# Shaping a nanobody against a phosphopantetheine-binding protein

The starting design is a 121-residue nanobody that rests against its target, a phosphopantetheine-binding protein, using all three CDR loops and part of its framework. Every structure and every statement about binding here comes from calculation, not from experiment.

Target sequence: MTADRVRAIWCREFQRDDISVDDDFFALGGQSLVMVRIQGAYIEELGVEVPMDQMFLNPTVASISAYIESQAATTAP

Starting nanobody: EVQLVESGGGLVQPGGSLRLSCAASGRNFSLYPVGWFRQAPGKGRELVASIFPGDGDTYYPDSVEGRFTISRDNAKRMVYLQMNSLRAEDTAVYYCAARAPSRGRSTPPYWGQGTQVTVSS

The two are predicted to dock like this:
Amino acid sequence: MTADRVRAIWCREFQRDDISVDDDFFALGGQSLVMVRIQGAYIEELGVEVPMDQMFLNPTVASISAYIESQAATTAP
Amino acid sequence: EVQLVESGGGLVQPGGSLRLSCAASGRNFSLYPVGWFRQAPGKGRELVASIFPGDGDTYYPDSVEGRFTISRDNAKRMVYLQMNSLRAEDTAVYYCAARAPSRGRSTPPYWGQGTQVTVSS
Repeated sequence: MTADRVRAIWCREFQRDDISVDDDFFALGGQSLVMVRIQGAYIEELGVEVPMDQMFLNPTVASISAYIESQAATTAP
Repeated sequence: EVQLVESGGGLVQPGGSLRLSCAASGRNFSLYPVGWFRQAPGKGRELVASIFPGDGDTYYPDSVEGRFTISRDNAKRMVYLQMNSLRAEDTAVYYCAARAPSRGRSTPPYWGQGTQVTVSS
């Protein structure tokens, strides 16, 4: 599932294993460097370029996963 | 509940400068990430600056990096966007947006009403 893959990316980049799909990037203490690394992981691992405005607007694992799924349905890697 | 009010927009010549202000109401302002977005006619909204809670780290897309600076004053509950070396393509309505931390699949941001910036000779 996309959300499981996104959660795994966040766990790696935040260096924690306790992130849930409902956790908010900013409440976890996310910073611009972490956001950029996560964006790069979305491209490299999921094949989706997620714009930074969408990362700001969709700050939970669940919400950004829904965005990514909508983009994958229209744009194949 | 947070309310946001932008100000400082106006008409400016190319190469000029403007400083936008975003006044916020509400508790725990220092915990809110804040972004400035702009929307030109017929275009989608574009993030032009964001400032993170905590260490106050900032982000800018390439189109404005080096020209725009976001800052915040938590004591006054203000976020500022300093815009230098303005170009015609910077013409847009500028919005500030803030996000309270939340849980779930969708979290609506708090938006201001917008302030018009027009760069024209």

Numbering runs sequentially along each chain, without an antibody scheme. Target residues are always marked as such, and all others belong to the nanobody.

In CDR1, Pro33 lies against target Phe26. In CDR2, Phe52 nestles among target Phe25, Phe26, Gly30, Gly30's neighbor Gln31, Ser32 and Met35. Asp55 and Asp57 hydrogen-bond to target Gln31 and Ser32, respectively, and Tyr59 meets target Met52. Framework residues Phe37, Leu47 and Trp111 together cover target Met52, Asp53, Phe56 and Leu57. In CDR3, Arg99 reaches target Phe56 and Pro59, Arg103 forms a salt bridge with target Asp23, and the Gly104 backbone bonds to target Thr60.

Each candidate is made from the best design so far, the current lead, and compared with it.

## Around the three loops

Thr58 only grazes target Ser32, and Ser102 brushes target Asp22, Asp24 and Thr60. What comes of mutating threonine 58 to tyrosine and serine 102 to arginine?

Predicted affinity is higher, and this candidate becomes the current lead. Neither new side chain makes a firm contact, but Asp57 now packs against target Ser32 and Arg99 against target Phe26. Arginine may suit the acidic surroundings, though the two mutations' effects cannot be separated here.

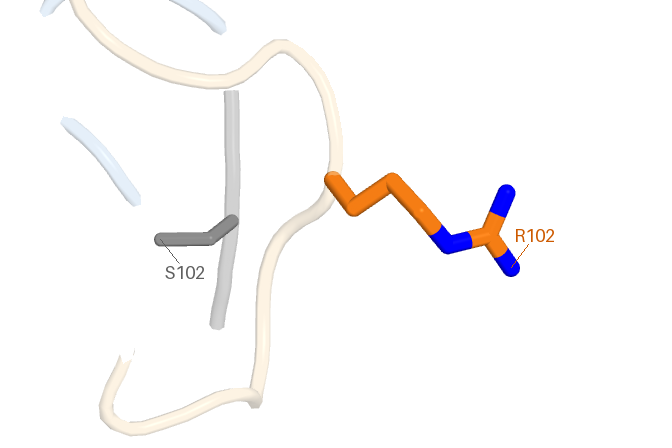
Serine 102 to arginine, with the old binder overlaid on the new pose, the old side chain gray and the new orange; target residues, otherwise blue, are too distant to appear. The close-ups each come from a single predicted structure, whose polar contacts are dashed; some don't hold up in repeat predictions, and the text doesn't count them.

Pro33 touches target Phe26. How does the design respond to changing proline 33 to leucine?

It ranks worse. Leu33 reaches both target Phe26 and Phe56, and several other residues gain contacts, but Arg99 loses its packing against those same rings. That exchange may be a net cost in this setting.

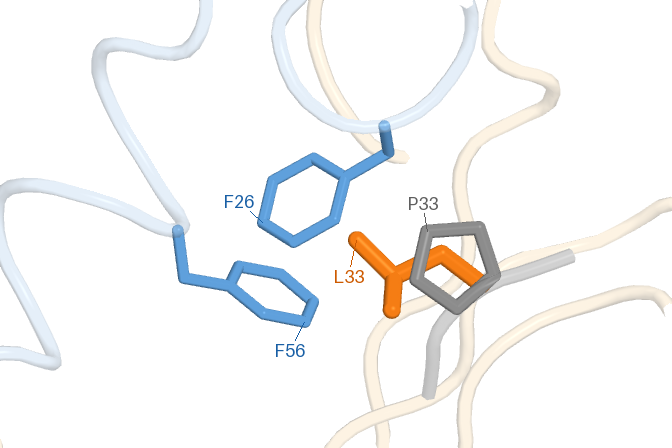
Proline 33 to leucine, beside target Phe26 and Phe56.

In the current lead, neither Arg103 nor Arg105 holds a lasting contact. What if we change arginine 103 to methionine and arginine 105 to tyrosine?

The pair is predicted to be tolerated, with no clear gain, and is not kept. Met103 lies against target Asp23, Ala27 and Leu28, while Tyr105 makes a backbone-to-backbone hydrogen bond with target Asp22. Added contacts evidently do not guarantee a better ranking.

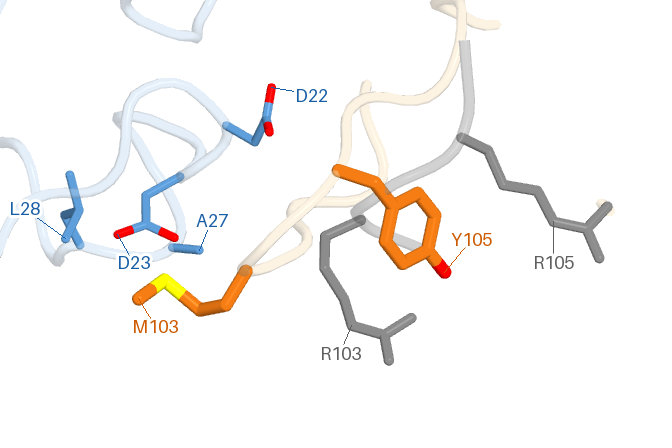
Arginine 103 to methionine and arginine 105 to tyrosine near target Asp22, Asp23, Ala27 and Leu28, with the old binder overlaid on the new pose.

Pro53 sits just within reach of target Phe26. Does proline 53 to asparagine make a difference?

Predicted affinity is about the same, so proline stays. Asn53 hydrogen-bonds to the backbone of target Gly30, which may only repay the cost of taking its amide out of water.

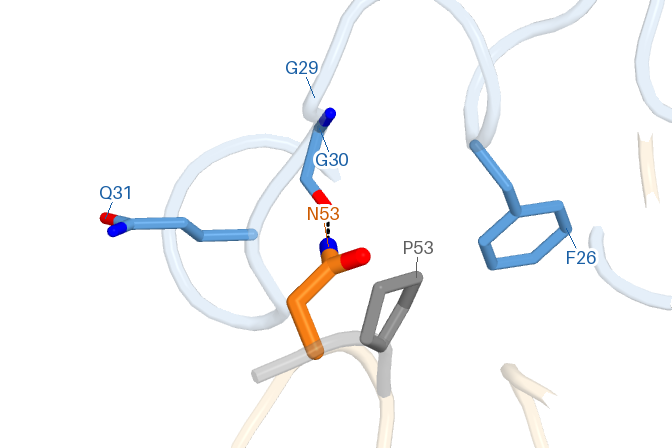
Proline 53 to asparagine, with target Phe26, Gly29, Gly30 and Gln31.

Tyr58 skims target Ser32, as Pro109 does target Leu57. Where do tyrosine 58 to methionine and proline 109 to tyrosine take the design?

The calculation disfavors them. Met58 has no stable partner, while Tyr109 packs against target Phe56, Leu57 and Pro59 and bonds to the backbone of target Phe56. However, Phe37 loses target Asp53 and Phe56, and Leu47 loses target Met52. The new ring may gain its place at the framework's expense.

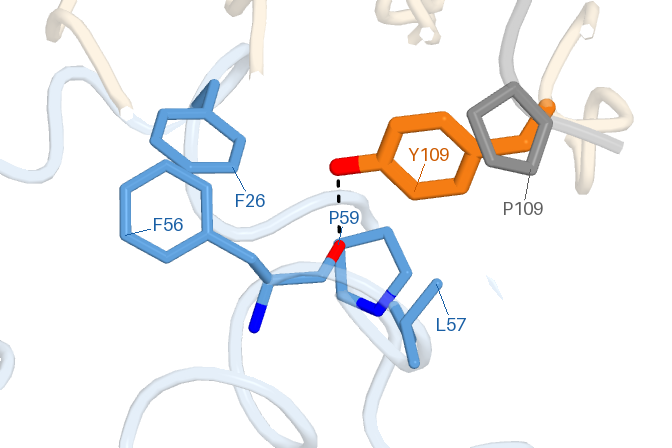
Proline 109 to tyrosine, with target Phe26, Phe56, Leu57 and Pro59.

## The CDR2 face and neighboring loops

Phe52 contacts target Phe26, Gln31, Ser32 and Met35. Arg99 lies along target Phe26, Phe56 and Pro59 and bonds to the backbone of target Leu57. What follows from phenylalanine 52 to tyrosine with arginine 99 to lysine?

These mutations are expected to reduce affinity. Tyr52 keeps only target Phe26 and Ser32, and Lys99 only target Pro59. Lysine preserves the charge but lacks arginine's flat, hydrogen-bonding guanidinium group, which may account for part of the loss.

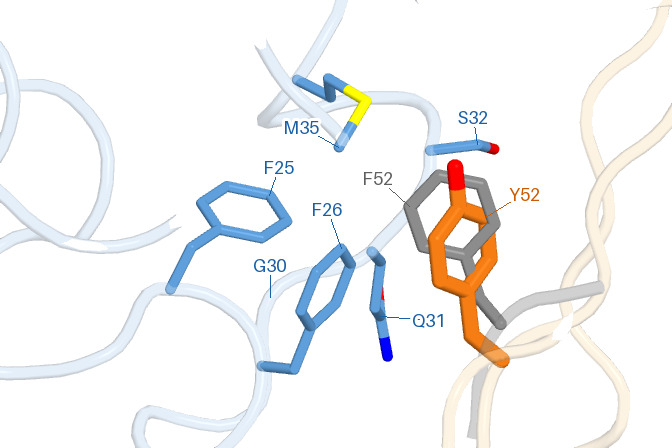
Phenylalanine 52 to tyrosine, among target Phe26, Gln31, Ser32 and Met35.

Near Phe52's site, Tyr59 leans on target Met52, while Tyr58 and Ala97 lightly touch target Ser32 and Phe56, respectively. How does a candidate fare with phenylalanine 52 to valine, tyrosine 58 to isoleucine, tyrosine 59 to valine and alanine 97 to glycine?

It ranks far worse, and the calculation cannot place it reliably on the target. Every mutation shrinks a side chain, so too much packing surface has probably gone.

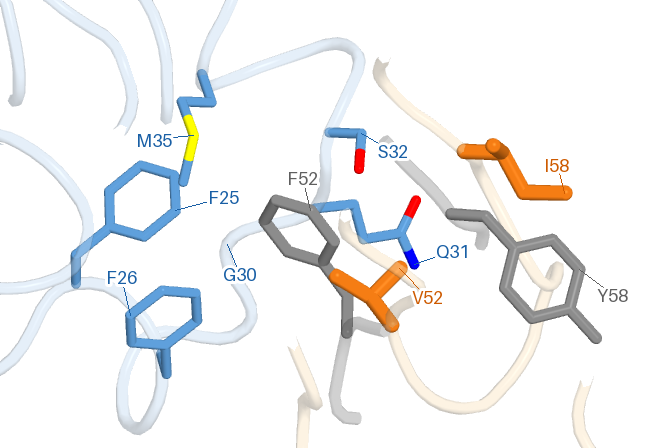
Phenylalanine 52 to valine and tyrosine 58 to isoleucine, with target Phe26, Gln31, Ser32 and Met35.

What about phenylalanine 52 to tyrosine alone, where the old ring meets target Phe26, Gln31, Ser32 and Met35?

Predicted affinity is lower. Tyr52 retains these partners except target Gln31. Since the only addition is a hydroxyl, the site seems to have little room or use for a polar tip.

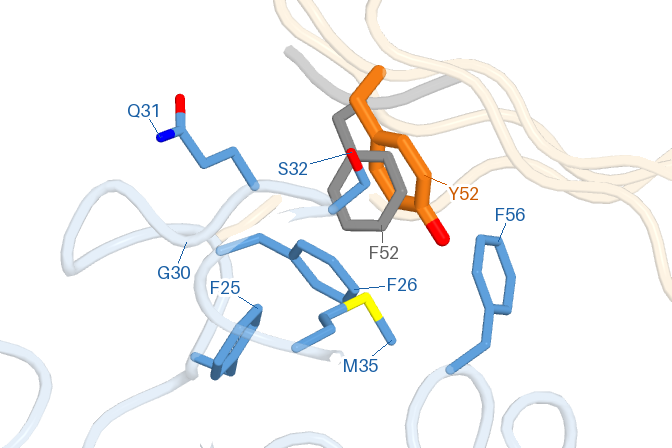
Phenylalanine 52 to tyrosine, with target Phe26, Gln31, Ser32, Met35 and Phe56.

Over in CDR3, Arg102 has no regular partner on the target. What is the effect of arginine 102 to glycine?

The candidate ranks worse, so arginine remains. Gly102 merely brushes target Asp24, and direct contacts do not explain the result. Loss of long-range attraction to the acidic loop, or a floppier backbone, could be responsible.

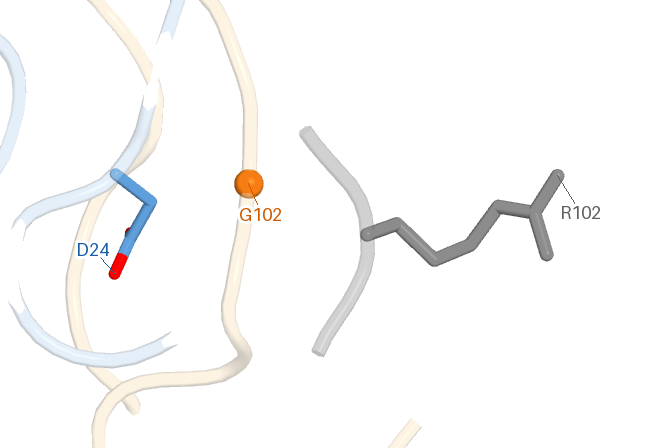
Arginine 102 to glycine near target Asp24, with the old binder overlaid on the new pose.

Asp57 touches target Gln31 and bonds to both the side chain and backbone of target Ser32, residues that Phe52 also contacts. What happens with phenylalanine 52 to isoleucine and aspartate 57 to tyrosine?

The pair is predicted to be severely damaging, and no dependable binding arrangement emerges. Removing a flat ring and a compact hydrogen-bond acceptor together may leave CDR2 without an anchor.

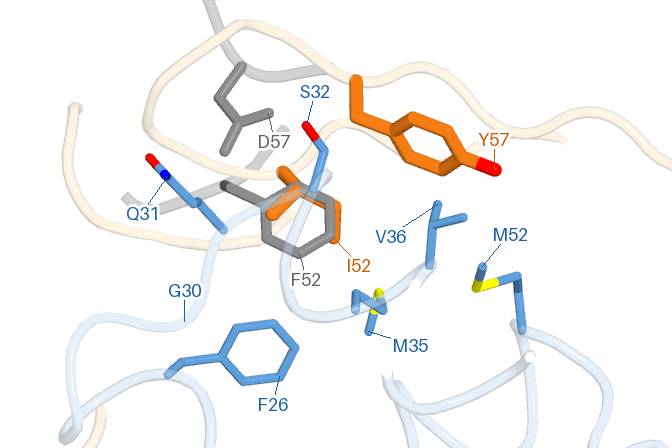
Phenylalanine 52 to isoleucine and aspartate 57 to tyrosine, with target Phe26, Gln31, Ser32, Met35 and Met52.

Pro33, Phe52, Asp57 and Tyr59 span the surface from target Phe26 through Ser32 to Met52. What do you expect from proline 33 to leucine, phenylalanine 52 to aspartate, aspartate 57 to serine and tyrosine 59 to aspartate?

Predicted affinity is far lower, again without a trustworthy model of the complex. Putting charges where aromatic rings covered nonpolar groups is a likely cause, although no single mutation can be blamed.

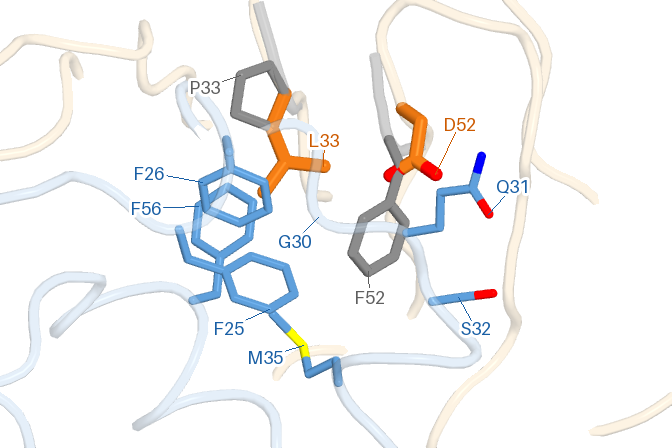
Phenylalanine 52 to aspartate and proline 33 to leucine, overlaid on the earlier design's pose near target Phe26, Ser32, Met35 and Phe56.

## CDR1 and the target's aromatic patch

Pro33 still rests on target Phe26 and Pro109 grazes target Leu57, while Asp55 and Arg103 lack steady partners. How do proline 33 to leucine, aspartate 55 to histidine, arginine 103 to methionine and proline 109 to isoleucine work together?

The combination is expected to enhance affinity and becomes the current lead. Leu33 spans target Phe26 and Phe56, Met103 covers target Asp23, Ala27 and Leu28, and Ile109 meets target Leu57. His55 remains unengaged. Broader nonpolar packing plausibly helps, but the credit belongs to the set: Leu33 alone ranks worse, and Arg99 gives up the same contacts here.

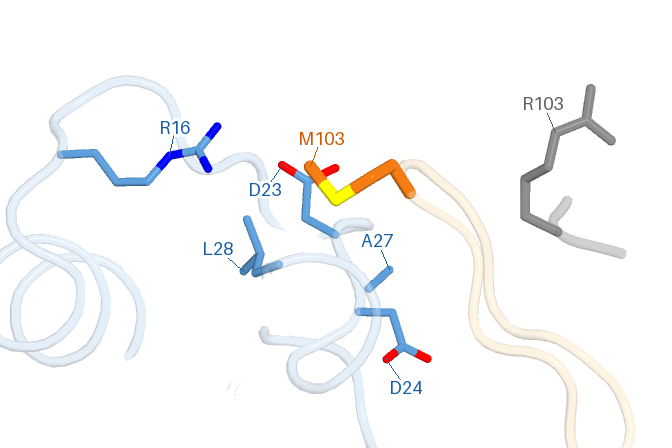
Arginine 103 to methionine near target Asp23, Ala27 and Leu28, with the old binder overlaid on the new pose.

Leu33 now touches target Phe26 and Phe56, and Arg102 skirts target Asp24 and Ala27. What results from leucine 33 to glutamine and arginine 102 to phenylalanine?

The calculation strongly disfavors this candidate. Gln33 reaches the same rings, Phe102 only brushes target Ala27, and Met103 loses target Asp23 and Ala27. A polar amide may be a poor match for the aromatic patch, and losing the positive charge may add to the cost.

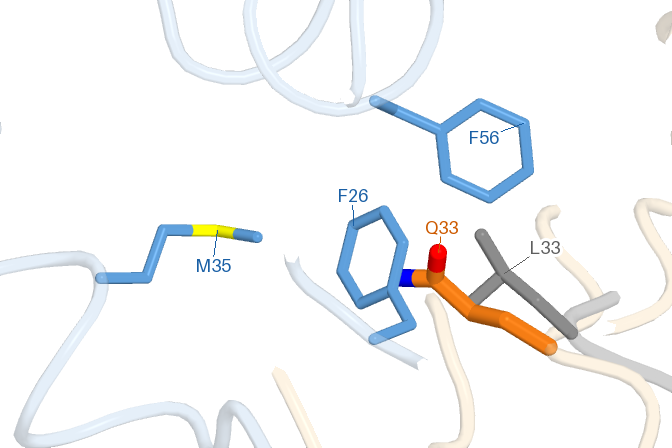
Leucine 33 to glutamine, with target Phe26, Met35 and Phe56.

Gly35 makes only glancing contact with target Phe56. How does glycine 35 to leucine compare?

It is predicted to be highly advantageous and joins the current lead. Leu35 packs against target Phe56, as Leu47 and Phe52 now do, although Phe37 leaves that ring and CDR2 gives up target Met35. Leucine probably fills space that glycine left empty. Because this mutation comes alone, the gain can be assigned to it.

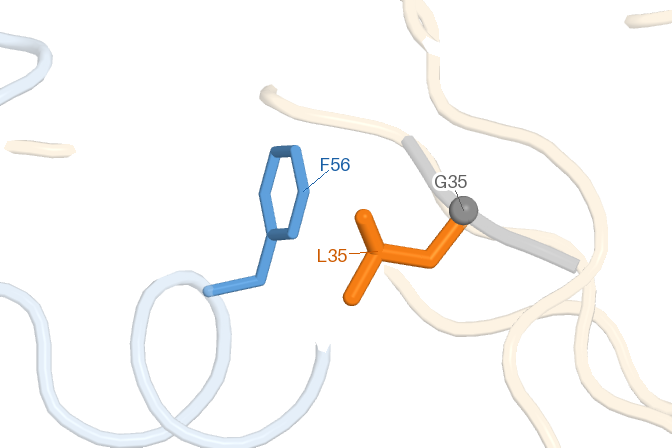
Glycine 35 to leucine, beside target Phe56.

## CDR3 and the polar flanks

Leu33 and Phe52 both contact target Phe26 and Phe56. Arg99 bonds to the backbone of target Phe56 and Leu57, the latter now just grazed by Ile109. What becomes of the design with leucine 33 to phenylalanine, phenylalanine 52 to aspartate, arginine 99 to histidine and isoleucine 109 to serine?

It ranks far worse, and its position on the target is uncertain. A charge in the nonpolar center and a shorter reach at position 99 are both plausible causes.

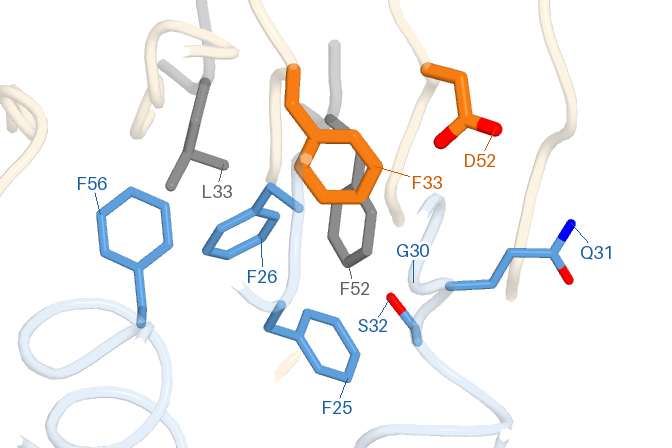
Phenylalanine 52 to aspartate and leucine 33 to phenylalanine, with target Phe26, Gln31, Ser32 and Phe56.

Met103 lies on target Asp23, Ala27 and Leu28, and the Gly104 backbone bonds to target Asp22 and Asp23. Do methionine 103 to leucine and glycine 104 to lysine shift the balance?

Predicted affinity is essentially unchanged, and the current lead stands. Leu103 covers the same patch and Lys104 keeps the same hydrogen bonds, presumably because those depend on the main chain.

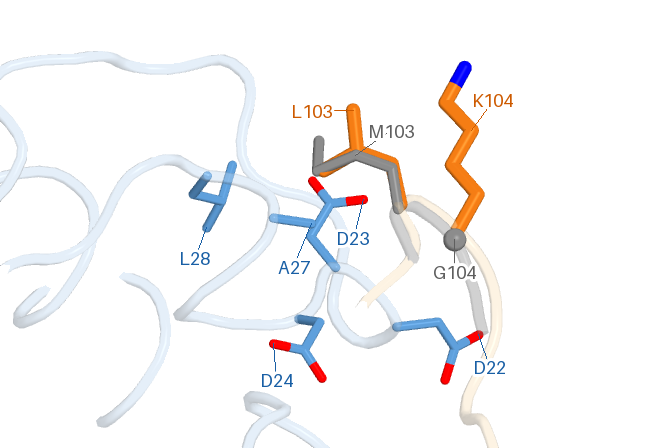
Methionine 103 to leucine and glycine 104 to lysine, with target Asp22, Asp23, Ala27 and Leu28.

Between the backbone-binding Arg99 and that same pair, Pro101 sits against target Asp24, Phe26 and Ala27. What if we combine arginine 99 to histidine, proline 101 to alanine, methionine 103 to phenylalanine and glycine 104 to serine?

The set is expected to reduce affinity sharply. Much of the packing survives, but His99 and Ser104 lack their predecessors' hydrogen bonds, and Arg105 loses its backbone bond to target Asp22. The loop may no longer hold the shape those bonds require.

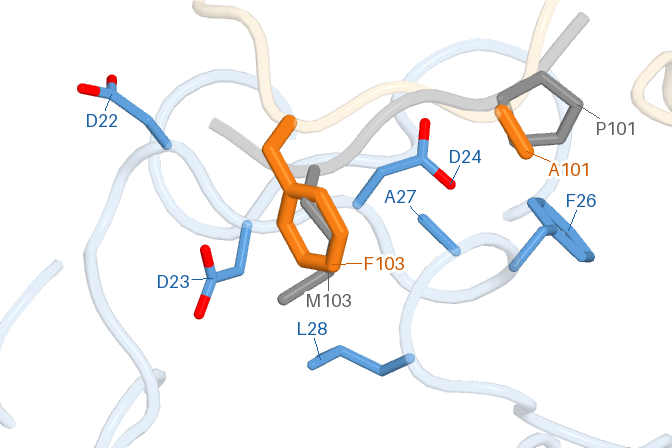
Methionine 103 to phenylalanine and proline 101 to alanine, with target Asp23, Asp24, Phe26, Ala27 and Leu28.

On the CDR2 flank, Asp57 bonds to the side chain and backbone of target Ser32. What does aspartate 57 to glutamate do?

Predicted affinity is much lower. Glu57 keeps the backbone bond and touches target Gln31, but loses the bond to the serine side chain. Phe52 also parts from target Gly30, and Pro53 from target Phe26. With charge unchanged, the extra methylene probably upsets a precise fit.

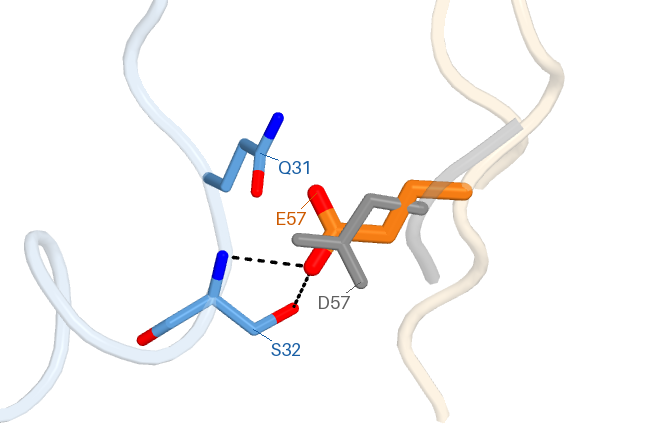
Aspartate 57 to glutamate, with target Gln31 and Ser32.

Asp57 holds target Ser32, Arg99 and Ile109 approach target Leu57, and Met103 covers target Asp23, Ala27 and Leu28. How does the calculation treat aspartate 57 to lysine, arginine 99 to lysine, methionine 103 to aspartate and isoleucine 109 to leucine?

They are heavily disfavored, and no convincing complex forms in the model. Disrupted hydrogen bonds and a negative charge beside target Asp23 could each contribute.

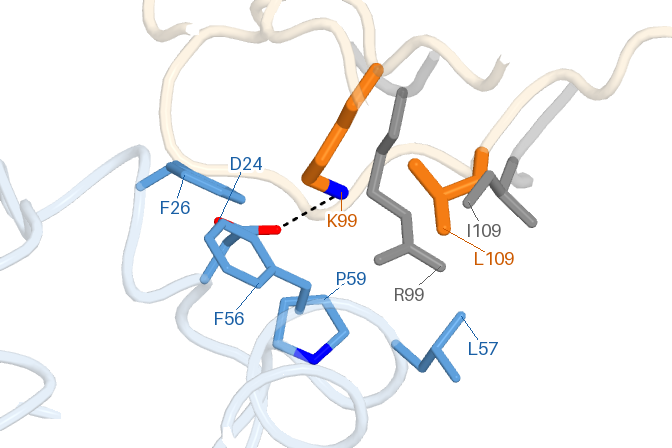
Arginine 99 to lysine and isoleucine 109 to leucine, with target Asp24, Phe26, Phe56, Leu57 and Pro59.

## The whole interface

The best design is the candidate that introduces Leu35, and it also carries Leu33, His55, Tyr58, Arg102, Met103 and Ile109. It ranks far better than the start, and its interface is predicted with confidence.

Final nanobody: EVQLVESGGGLVQPGGSLRLSCAASGRNFSLYLVLWFRQAPGKGRELVASIFPGHGDYYYPDSVEGRFTISRDNAKRMVYLQMNSLRAEDTAVYYCAARAPRMGRSTPIYWGQGTQVTVSS

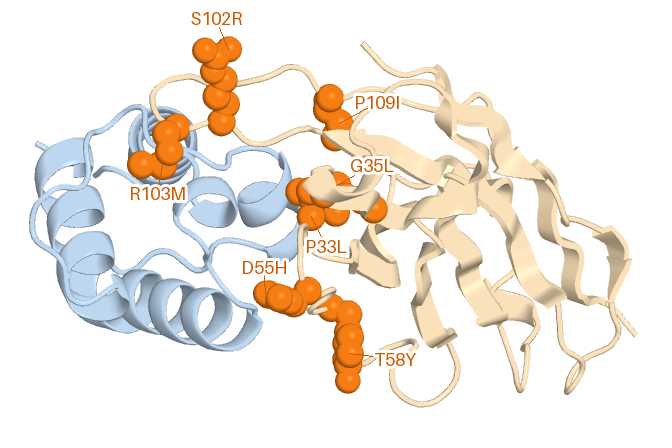
The final complex, with the target pale blue, the nanobody pale orange and side chains that differ from the start as orange spheres.

The predictions favor a nonpolar cover over target Phe26 and Phe56. Leucine at 35 gives the clearest gain, phenylalanine at 52 is preferred even to tyrosine, and leucine at 33 is supported only in combination. Phe37, Leu47 and Tyr59 extend this cover toward target Leu57 and Met52.

On the flanks, they favor exact hydrogen bonding: a short aspartate at 57 for target Ser32, and a CDR3 backbone at 104 and 105 that pairs with target Asp22 and Asp23. Arginine at 99 appears to suit the backbone of target Phe56 and Leu57, though it is never mutated alone. Methionine or leucine fits at 103, and arginine outranks glycine at 102.

The calculations argue against small or charged replacements for the CDR2 aromatics, polar groups on the target's aromatic patch, a longer side chain at 57, and new contacts that come at the price of those hydrogen bonds.